Biochemist: The target is an ArsR family transcriptional regulator from Hyphomicrobiales, possibly just one domain of it, and the binder is an 89-residue minibinder.

Target: MDMTCGPQMTQAERAESLLKAMAHAQRLAVLCCLTDGEHSSTAIARRSGMRLPAVSHHLGILRNAGIVASRRSGRRIIHTIESPQAARVLDALRAA

Starting binder: QSSKNLSKSQRKIVARRDAFFAEMIREWRELGDGDGNGDRNAAIARELRERARGVTTLEDLARLIEEEKDIHRAEWLSMLYDQLEELLQ

Predicted structure:
């Protein structure tokens, strides 16, 4: 089933959920830090200038929305953009 | 042994550890308003603070990170590790 066919409300609801999760300046900043690859929460904080608790808070929201994935790498936890749709939205915003 | 005093370096680790959890508890409560996530995360941070009470070295903390099964909790302990590693530079 493609997004242009099938339940219109389901497609719109998924789009709404994605956009709501992205619609925060600090969440966009976190995502921008992740466009060049995977990073720890500490690296994101350093790059963005955000305080660590805020980074962790917004990563939690982005994980719950399926936009960010997190995994172990040794003793570090690293984060990546998982949603292709979110990545495309970010690309569009940065190109403008 | 129980009469062993902490070194100066270990006292710095303990102080930074305690400050880290206090900061996390305070800020998470402020950020998480409206849906209860802040209170839940603050409760988790208090639990981690209790588990970390014996941490006086980076090796102690690394062991806790390896033992922690929940990736969110491991993330918070890893954030502390980075601060302590920088402190000891």
């Amino acid at each position: 089933m493609d997004m242009t066919c099938g339940p219109q409300m389901t497609q719109a609801e998924r789009a709404e959920s994605l956009l709501k999760a992205m619609a925060h300046a600090q969440r966009l900043a976190v995502l921008c830090c992740l466009t060049d690859g995977e990073h720890s929460s500490t690296a994101i904080a350093r790059r963005s200038g955000m305080r660590l608790p805020a980074v962790s808070h917004h990563l939690g929201i982005l994980r719950n929305a399926g936009i960010v994935a997190s995994r172990r790498s040794g003793r570090r936890i690293i984060h990546t953009i998982e949603s292709p749709q979110a990545a495309r939205v970010l690309d569009a915003l940065r190109a403008a | 042994q129980s009469s062993k005093n902490l070194s100066k370096s270990q006292r710095k680790i303990v102080a930074r550890r305690d400050a880290f959890f206090a900061e996390m508890i305070r800020e998470w409560r402020e950020l998480g308003d409206g849906d209860g996530n802040g209170d839940r995360n603050a409760a988790i941070a208090r639990e981690l603070r209790e588990r970390a009470r014996g941490v006086t070295t980076l090796e102690d903390l690394a062991r806790l990170i390896e033992e922690e099964k929940d990736i969110h909790r491991a993330e918070w302990l890893s954030m502390l590790y980075d601060q302590l590693e920088e402190l000891l530079q």

Where do they meet?

Structural biologist: On target helices bearing Ser41, Pro53, Ser56, His57 and Arg63, and on neighbouring arginine-rich strands and loops. Every structure and outcome here is a model's prediction, plausible but unconfirmed by experiment.

Biochemist: Each substitution is in the binder, and each mutant is compared with the template, the best design so far. Glu23 and Glu27 pair with target Arg51, and Glu86 with target Arg46. Do p.Glu23Asp, p.Glu27Ala and p.Glu86Tyr tighten or loosen binding?

Structural biologist: Neither, by the prediction. Those salt bridges vanish, though Ala27 still meets target Pro53. The charge pairs seem dispensable, perhaps because water competes for them.

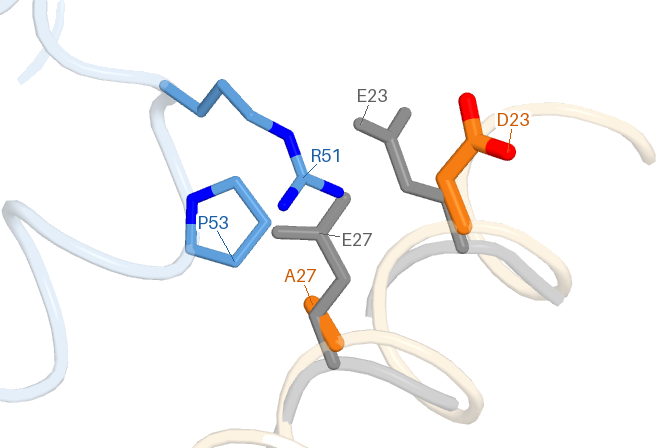
Close-up of p.Glu27Ala and p.Glu23Asp by target Arg51 and Pro53, with old side chains gray, new ones orange and target residues blue. These views use one predicted model apiece and draw its polar contacts as dashes; the discussion ignores those that don't recur across predictions.

Biochemist: Ser78 hydrogen-bonds to target Arg75. Should I worry about p.Ser78Asp?

Structural biologist: No, predicted binding holds. Asp78 pairs with target Arg76 and bonds to the target's Ile77 backbone, apparently an even trade.

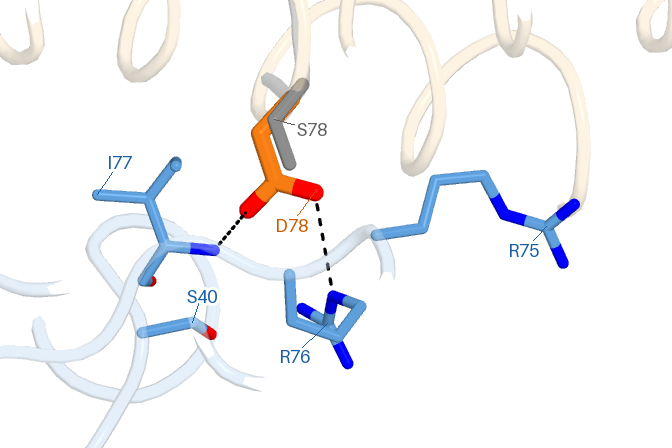
p.Ser78Asp by target Arg75, Arg76 and Ile77.

Biochemist: Trp28 rests on target Ser56, while Glu75 bonds to target Ser41 and Ser56 and pairs with Arg63. Say whether p.Trp28Phe, p.Glu75Leu and p.Ser78Ala raise binding.

Structural biologist: They don't; predicted binding falls sharply. Phe28 meets target His57, and Leu75 still lies against target Ile77 and His79, but neither Leu75 nor Ala78 has a side chain that can hydrogen-bond. Leaving polar partners unsatisfied may be the cost, though no substitution is isolated.

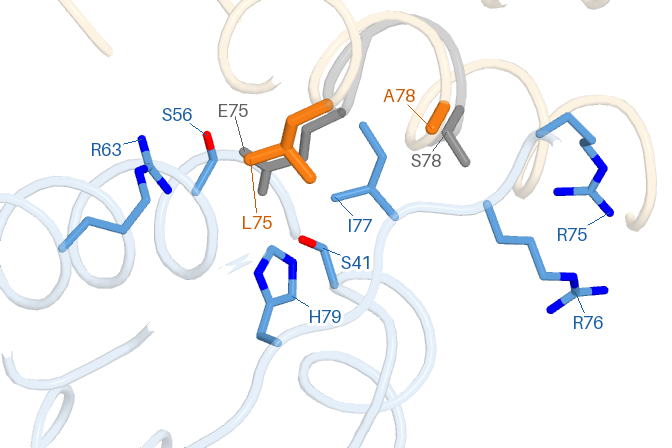
p.Glu75Leu and p.Ser78Ala by target Ser41, Ser56, Arg63 and Arg75.

Biochemist: Trp28 is still on target Ser56, Leu31 touches target Ala54 and His57, and Gly32 has no steady partner. With p.Trp28Phe, p.Leu31Met and p.Gly32Pro, is binding tightened or loosened?

Structural biologist: Tightened, in the model, so this becomes the template. Phe28 and Met31 both reach target Pro53, and Met31 keeps leucine's contacts. Better nonpolar cover may help, as may a loop stiffened by Pro32, but I can't divide the credit.

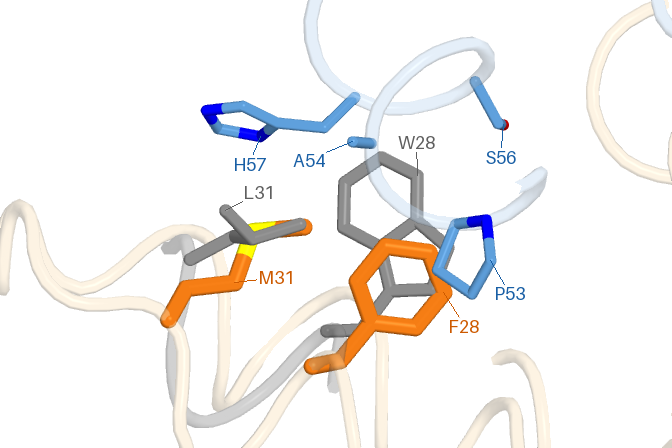
p.Leu31Met and p.Trp28Phe by target Pro53, Ala54, Ser56 and His57.

Biochemist: Glu75 still engages target Ser41 and Arg63. I'm worried p.Glu75Arg might wreck binding. Should I be?

Structural biologist: Yes, binding is predicted to worsen. The new arginine bonds to target Ser56 but gives up both those partners. A long, positive side chain probably fits poorly near target Arg63.

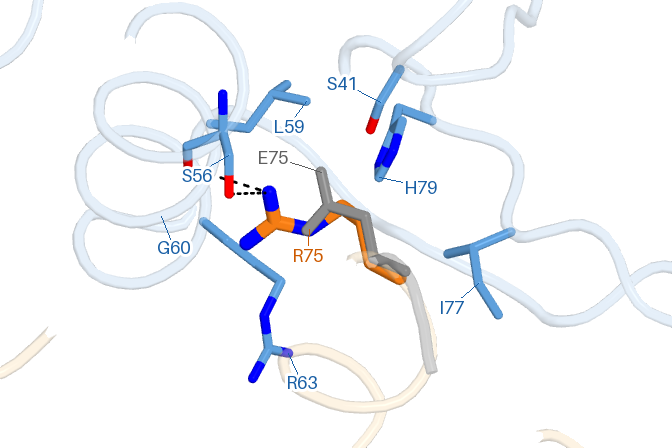
p.Glu75Arg among target Ser41, Ser56, Leu59 and Arg63.

Biochemist: Ile65 makes a backbone hydrogen bond with target Arg72, Ile71 lies against target Ser70, Arg71 and Ile77, and Met79 against target Ser41 and Leu52. Do p.Ile65Gln, p.Ile71Leu and p.Met79Asn raise binding?

Structural biologist: No, the model has them lowering it. Gln65 bonds to target Arg75 instead, Leu71 loses target Arg71, and Asn79 bonds to target Ser41 and Thr42. The new bonds may not repay a poorer fit along the strand.

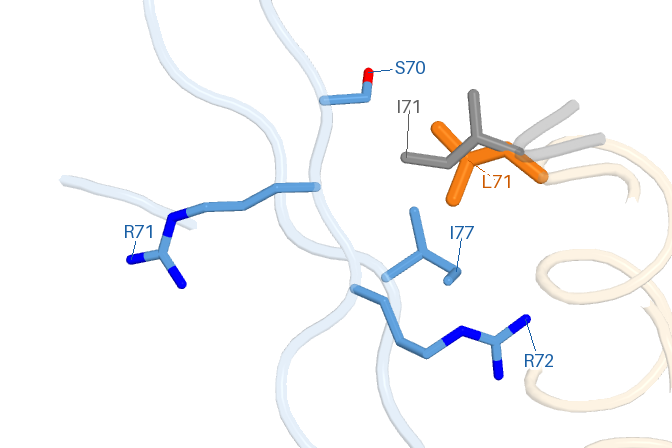
p.Ile71Leu by target Ser70, Arg71, Arg72 and Ile77.

Biochemist: Lys69 grazes target Arg72, His72 bonds to target Arg63, and Glu86 pairs with target Arg46. Tighter or looser with p.Lys69Glu, p.His72Glu and p.Glu86Asn?

Structural biologist: Seemingly neither, as modelled. Glu69 stays marginal, Glu72 pairs with target Arg63, and Asn86 drops its salt bridge. Gain and loss may cancel, or both be small.

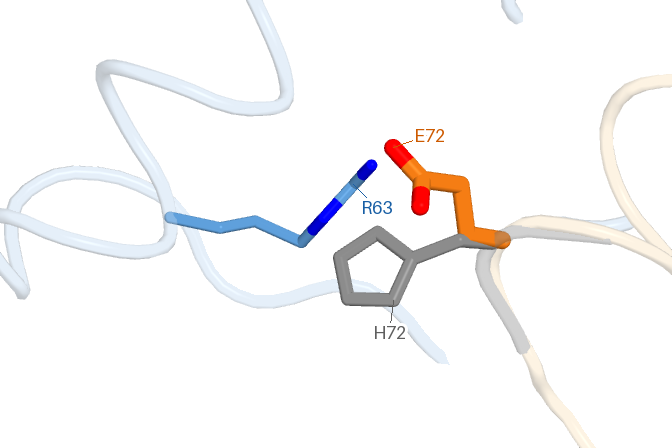
p.His72Glu beside target Arg63.

Biochemist: Met24 sits on target Pro53, Asn41 brushes target His57, and Ala62 touches target Arg75. Should p.Met24Leu, p.Asn41Ile and p.Ala62Asp worry me?

Structural biologist: Yes, predicted binding weakens. Leu24 keeps its contact, Ile41 has no steady one, and Asp62 hardly reaches the arginine. Such modest changes don't explain the decline.

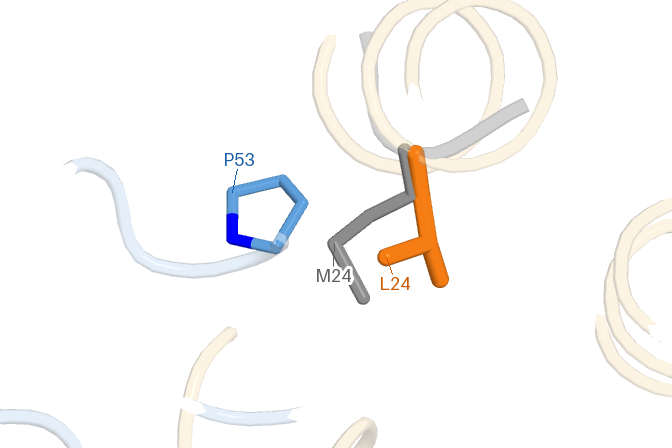
p.Met24Leu beside target Pro53.

Biochemist: Arg16 has no steady target contact. Say whether p.Arg16Met raises binding.

Structural biologist: It doesn't; computed binding is flat. Met16 also stays clear of the target.

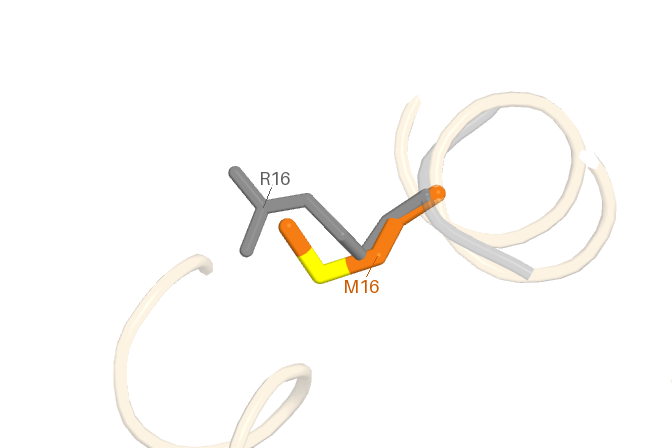
p.Arg16Met, with no target residue close enough to draw.

Biochemist: Arg73 has no lasting partner on the target either. Does p.Arg73Lys tighten or loosen things?

Structural biologist: Neither is predicted. Lys73 keeps the charge and remains outside the interface.

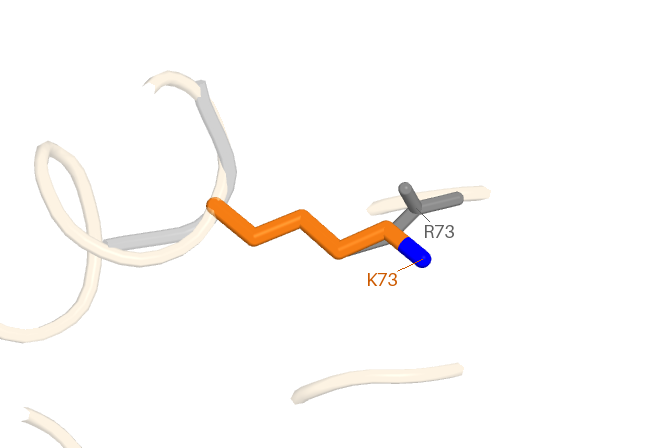
p.Arg73Lys, with no target residue within drawing range.

Biochemist: Trp76 lies against target Ser56 and hydrogen-bonds to it. Might p.Trp76Met wreck binding?

Structural biologist: No, the model says it should enhance it, and this is the new template. Met76 only skims that serine, while binder Glu75 regains its bond there. Removing the bulky ring may let neighbours settle, though that bond alone is an unlikely explanation, since it also returns in the weaker mutant containing Leu24.

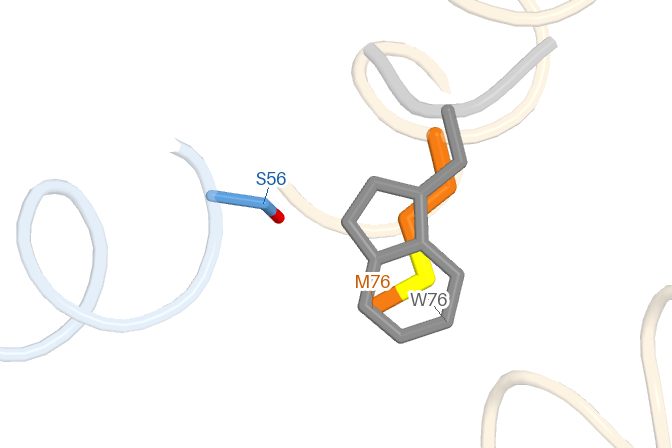
p.Trp76Met beside target Ser56.

Biochemist: Glu75 now engages target Ser41, Ser56 and Arg63, Met79 touches both serines and target Leu52, and Tyr81 leans on target Arg75. Do p.Glu75Asn, p.Met79Glu and p.Tyr81His raise binding?

Structural biologist: They don't; the prediction is level. Asn75 bonds to target Ser41 and His79, Glu79 to both serines, and His81 to target Arg75. The polar network seems able to rearrange, even without the salt bridge to target Arg63.

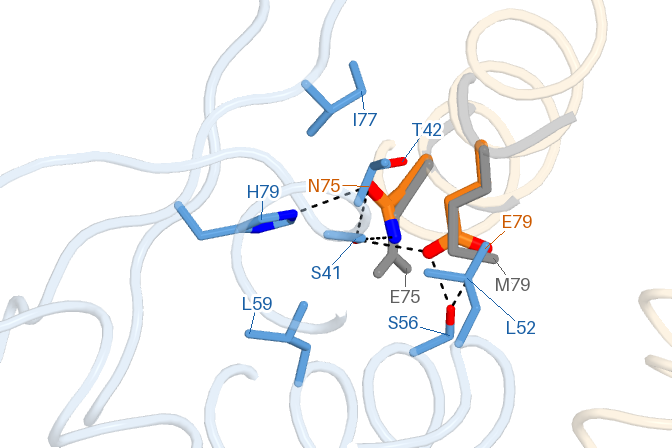
p.Glu75Asn and p.Met79Glu by target Ser41, Leu52, Ser56 and His79.

Biochemist: Asp33 touches target His57. With p.Asp33Tyr, is binding tightened or loosened?

Structural biologist: Neither, by the look of the model. Tyr33 additionally reaches target His24, Gln26 and His58, so a wider footprint need not help.

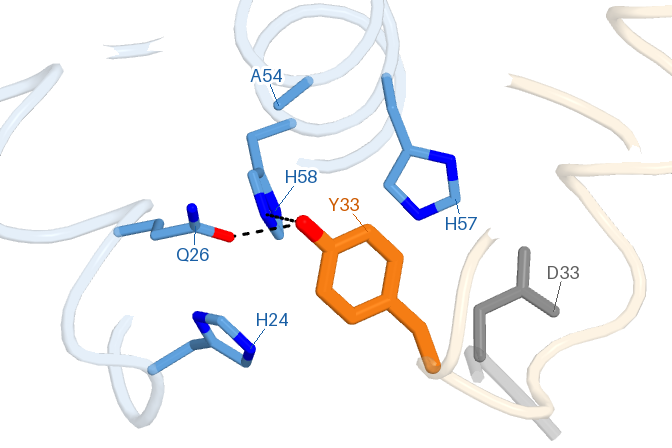
p.Asp33Tyr by target His24, Gln26, His57 and His58.

Biochemist: Gly38 grazes target His57, Arg49 has no steady target partner, and His72 bonds to target Arg63. Are p.Gly38Ala, p.Arg49Glu and p.His72Glu cause for concern?

Structural biologist: No, they seem to leave predicted binding alone. Ala38 and Glu49 add no contacts. Glu72 pairs with target Arg63, again without evident benefit, while binder Glu75 lets go of target Ser56.

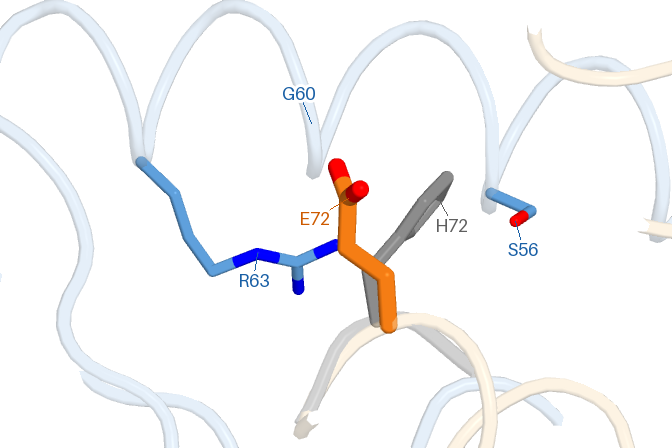
p.His72Glu by target Ser56, Gly60 and Arg63.

Biochemist: Met79 spans target Ser41, Leu52 and Ser56. Say whether p.Met79Ala raises binding.

Structural biologist: It doesn't; modelled binding is flat. Ala79 keeps only target Leu52, which binder Phe20 now also touches, perhaps compensating.

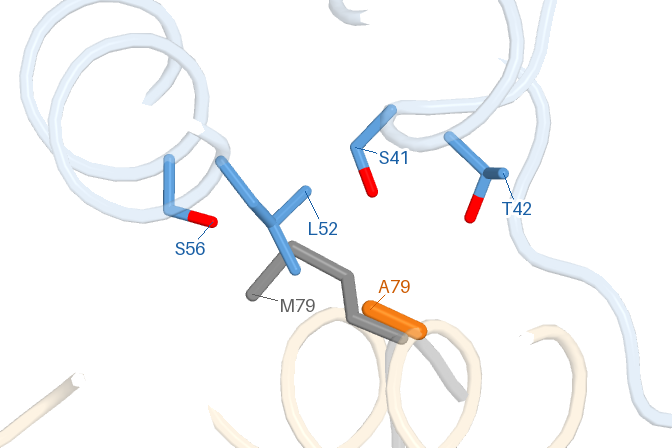
p.Met79Ala by target Ser41, Thr42, Leu52 and Ser56.

Biochemist: Ile25 makes no steady target contact, His72 and Glu75 share target Arg63, and Glu75 also bonds to the serines. Tighter or looser with p.Ile25Ala, p.His72Arg and p.Glu75Asp?

Structural biologist: Neither, as computed. Ala25 stays clear, and the new arginine scarcely meets target Arg63. Asp75 bonds to target Ser41 and His79, as asparagine does, which may suffice.

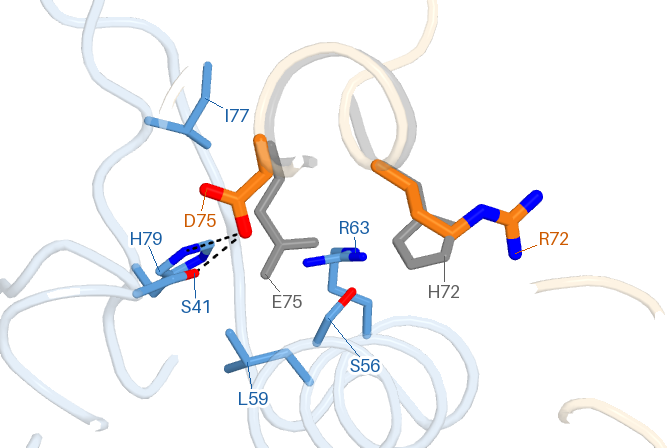
p.Glu75Asp and p.His72Arg by target Ser41, Arg63 and His79.

Biochemist: Gly38 only brushes target His57. Should I fear p.Gly38Ala on its own?

Structural biologist: No, predicted binding is about the same. Ala38 remains at the fringe, where a methyl group apparently matters little.

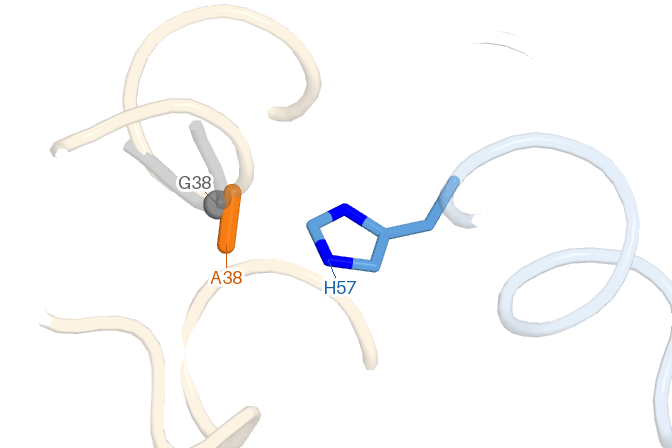
p.Gly38Ala near target His57.

Biochemist: Met31 covers target Pro53, Ala54 and His57, Pro32 has no steady partner, and His72 bonds to target Arg63. Do p.Met31Ala, p.Pro32Gly and p.His72Arg raise binding?

Structural biologist: They don't; they lower it in the prediction. Ala31 retains only target His57, Gly32 probably loosens the loop, and the new arginine sits near the like charge of target Arg63. Since p.His72Arg is tolerated in another mutant, I suspect the loop, but can't exclude repulsion.

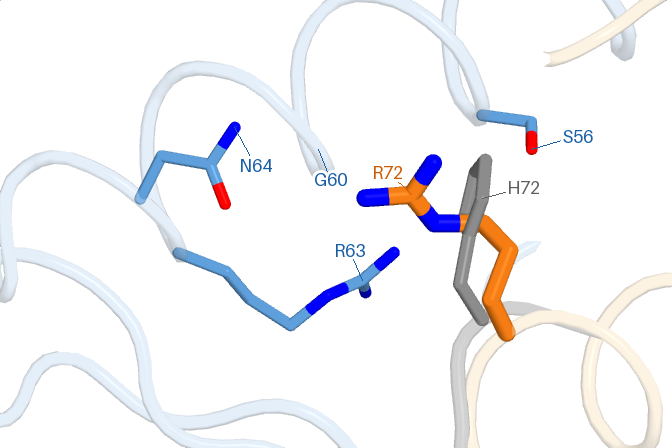
p.His72Arg by target Ser56, Gly60, Arg63 and Asn64.

Biochemist: Which design is best overall?

Structural biologist: The template carrying p.Trp28Phe, p.Leu31Met, p.Gly32Pro and p.Trp76Met. It is predicted to bind far better than the start, with a confidently modelled interface.

Final binder: QSSKNLSKSQRKIVARRDAFFAEMIREFREMPDGDGNGDRNAAIARELRERARGVTTLEDLARLIEEEKDIHRAEMLSMLYDQLEELLQ

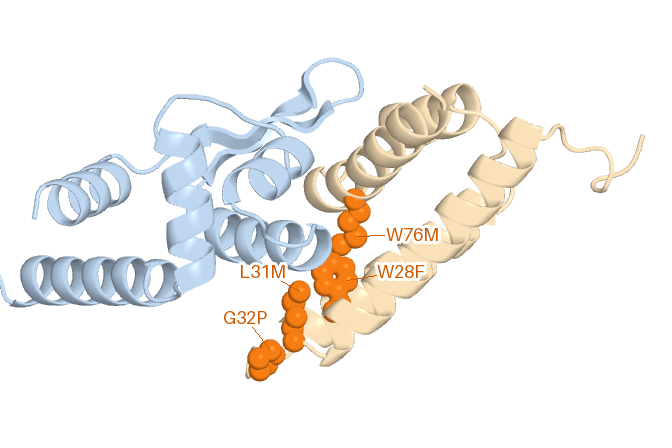
The whole final complex, with the target pale blue, the binder pale orange and side chains that differ from the start as orange spheres.

Biochemist: So what does this target want?

Structural biologist: The predictions favor nonpolar cover over target Pro53, Ala54 and His57, supplied by binder Phe28 and Met31 with Pro32 alongside, a set whose members aren't assessed singly. At binder position 76, they prefer methionine to bulky tryptophan.

Binder position 75 appears to need a polar side chain that bonds to target Ser41: glutamate, or aspartate or asparagine in the combinations tried. Avoid arginine there, and probably leucine. Ile65 and Ile71 along the target's strand look worth keeping, as does a hydrogen-bonding residue at 78, though that evidence comes from combined substitutions.

Binder position 79 tolerates alanine, and neither new salt bridges to the target's arginines nor the wider reach of Tyr33 brings a predicted gain. The model seems to reward a good fit more than extra contacts.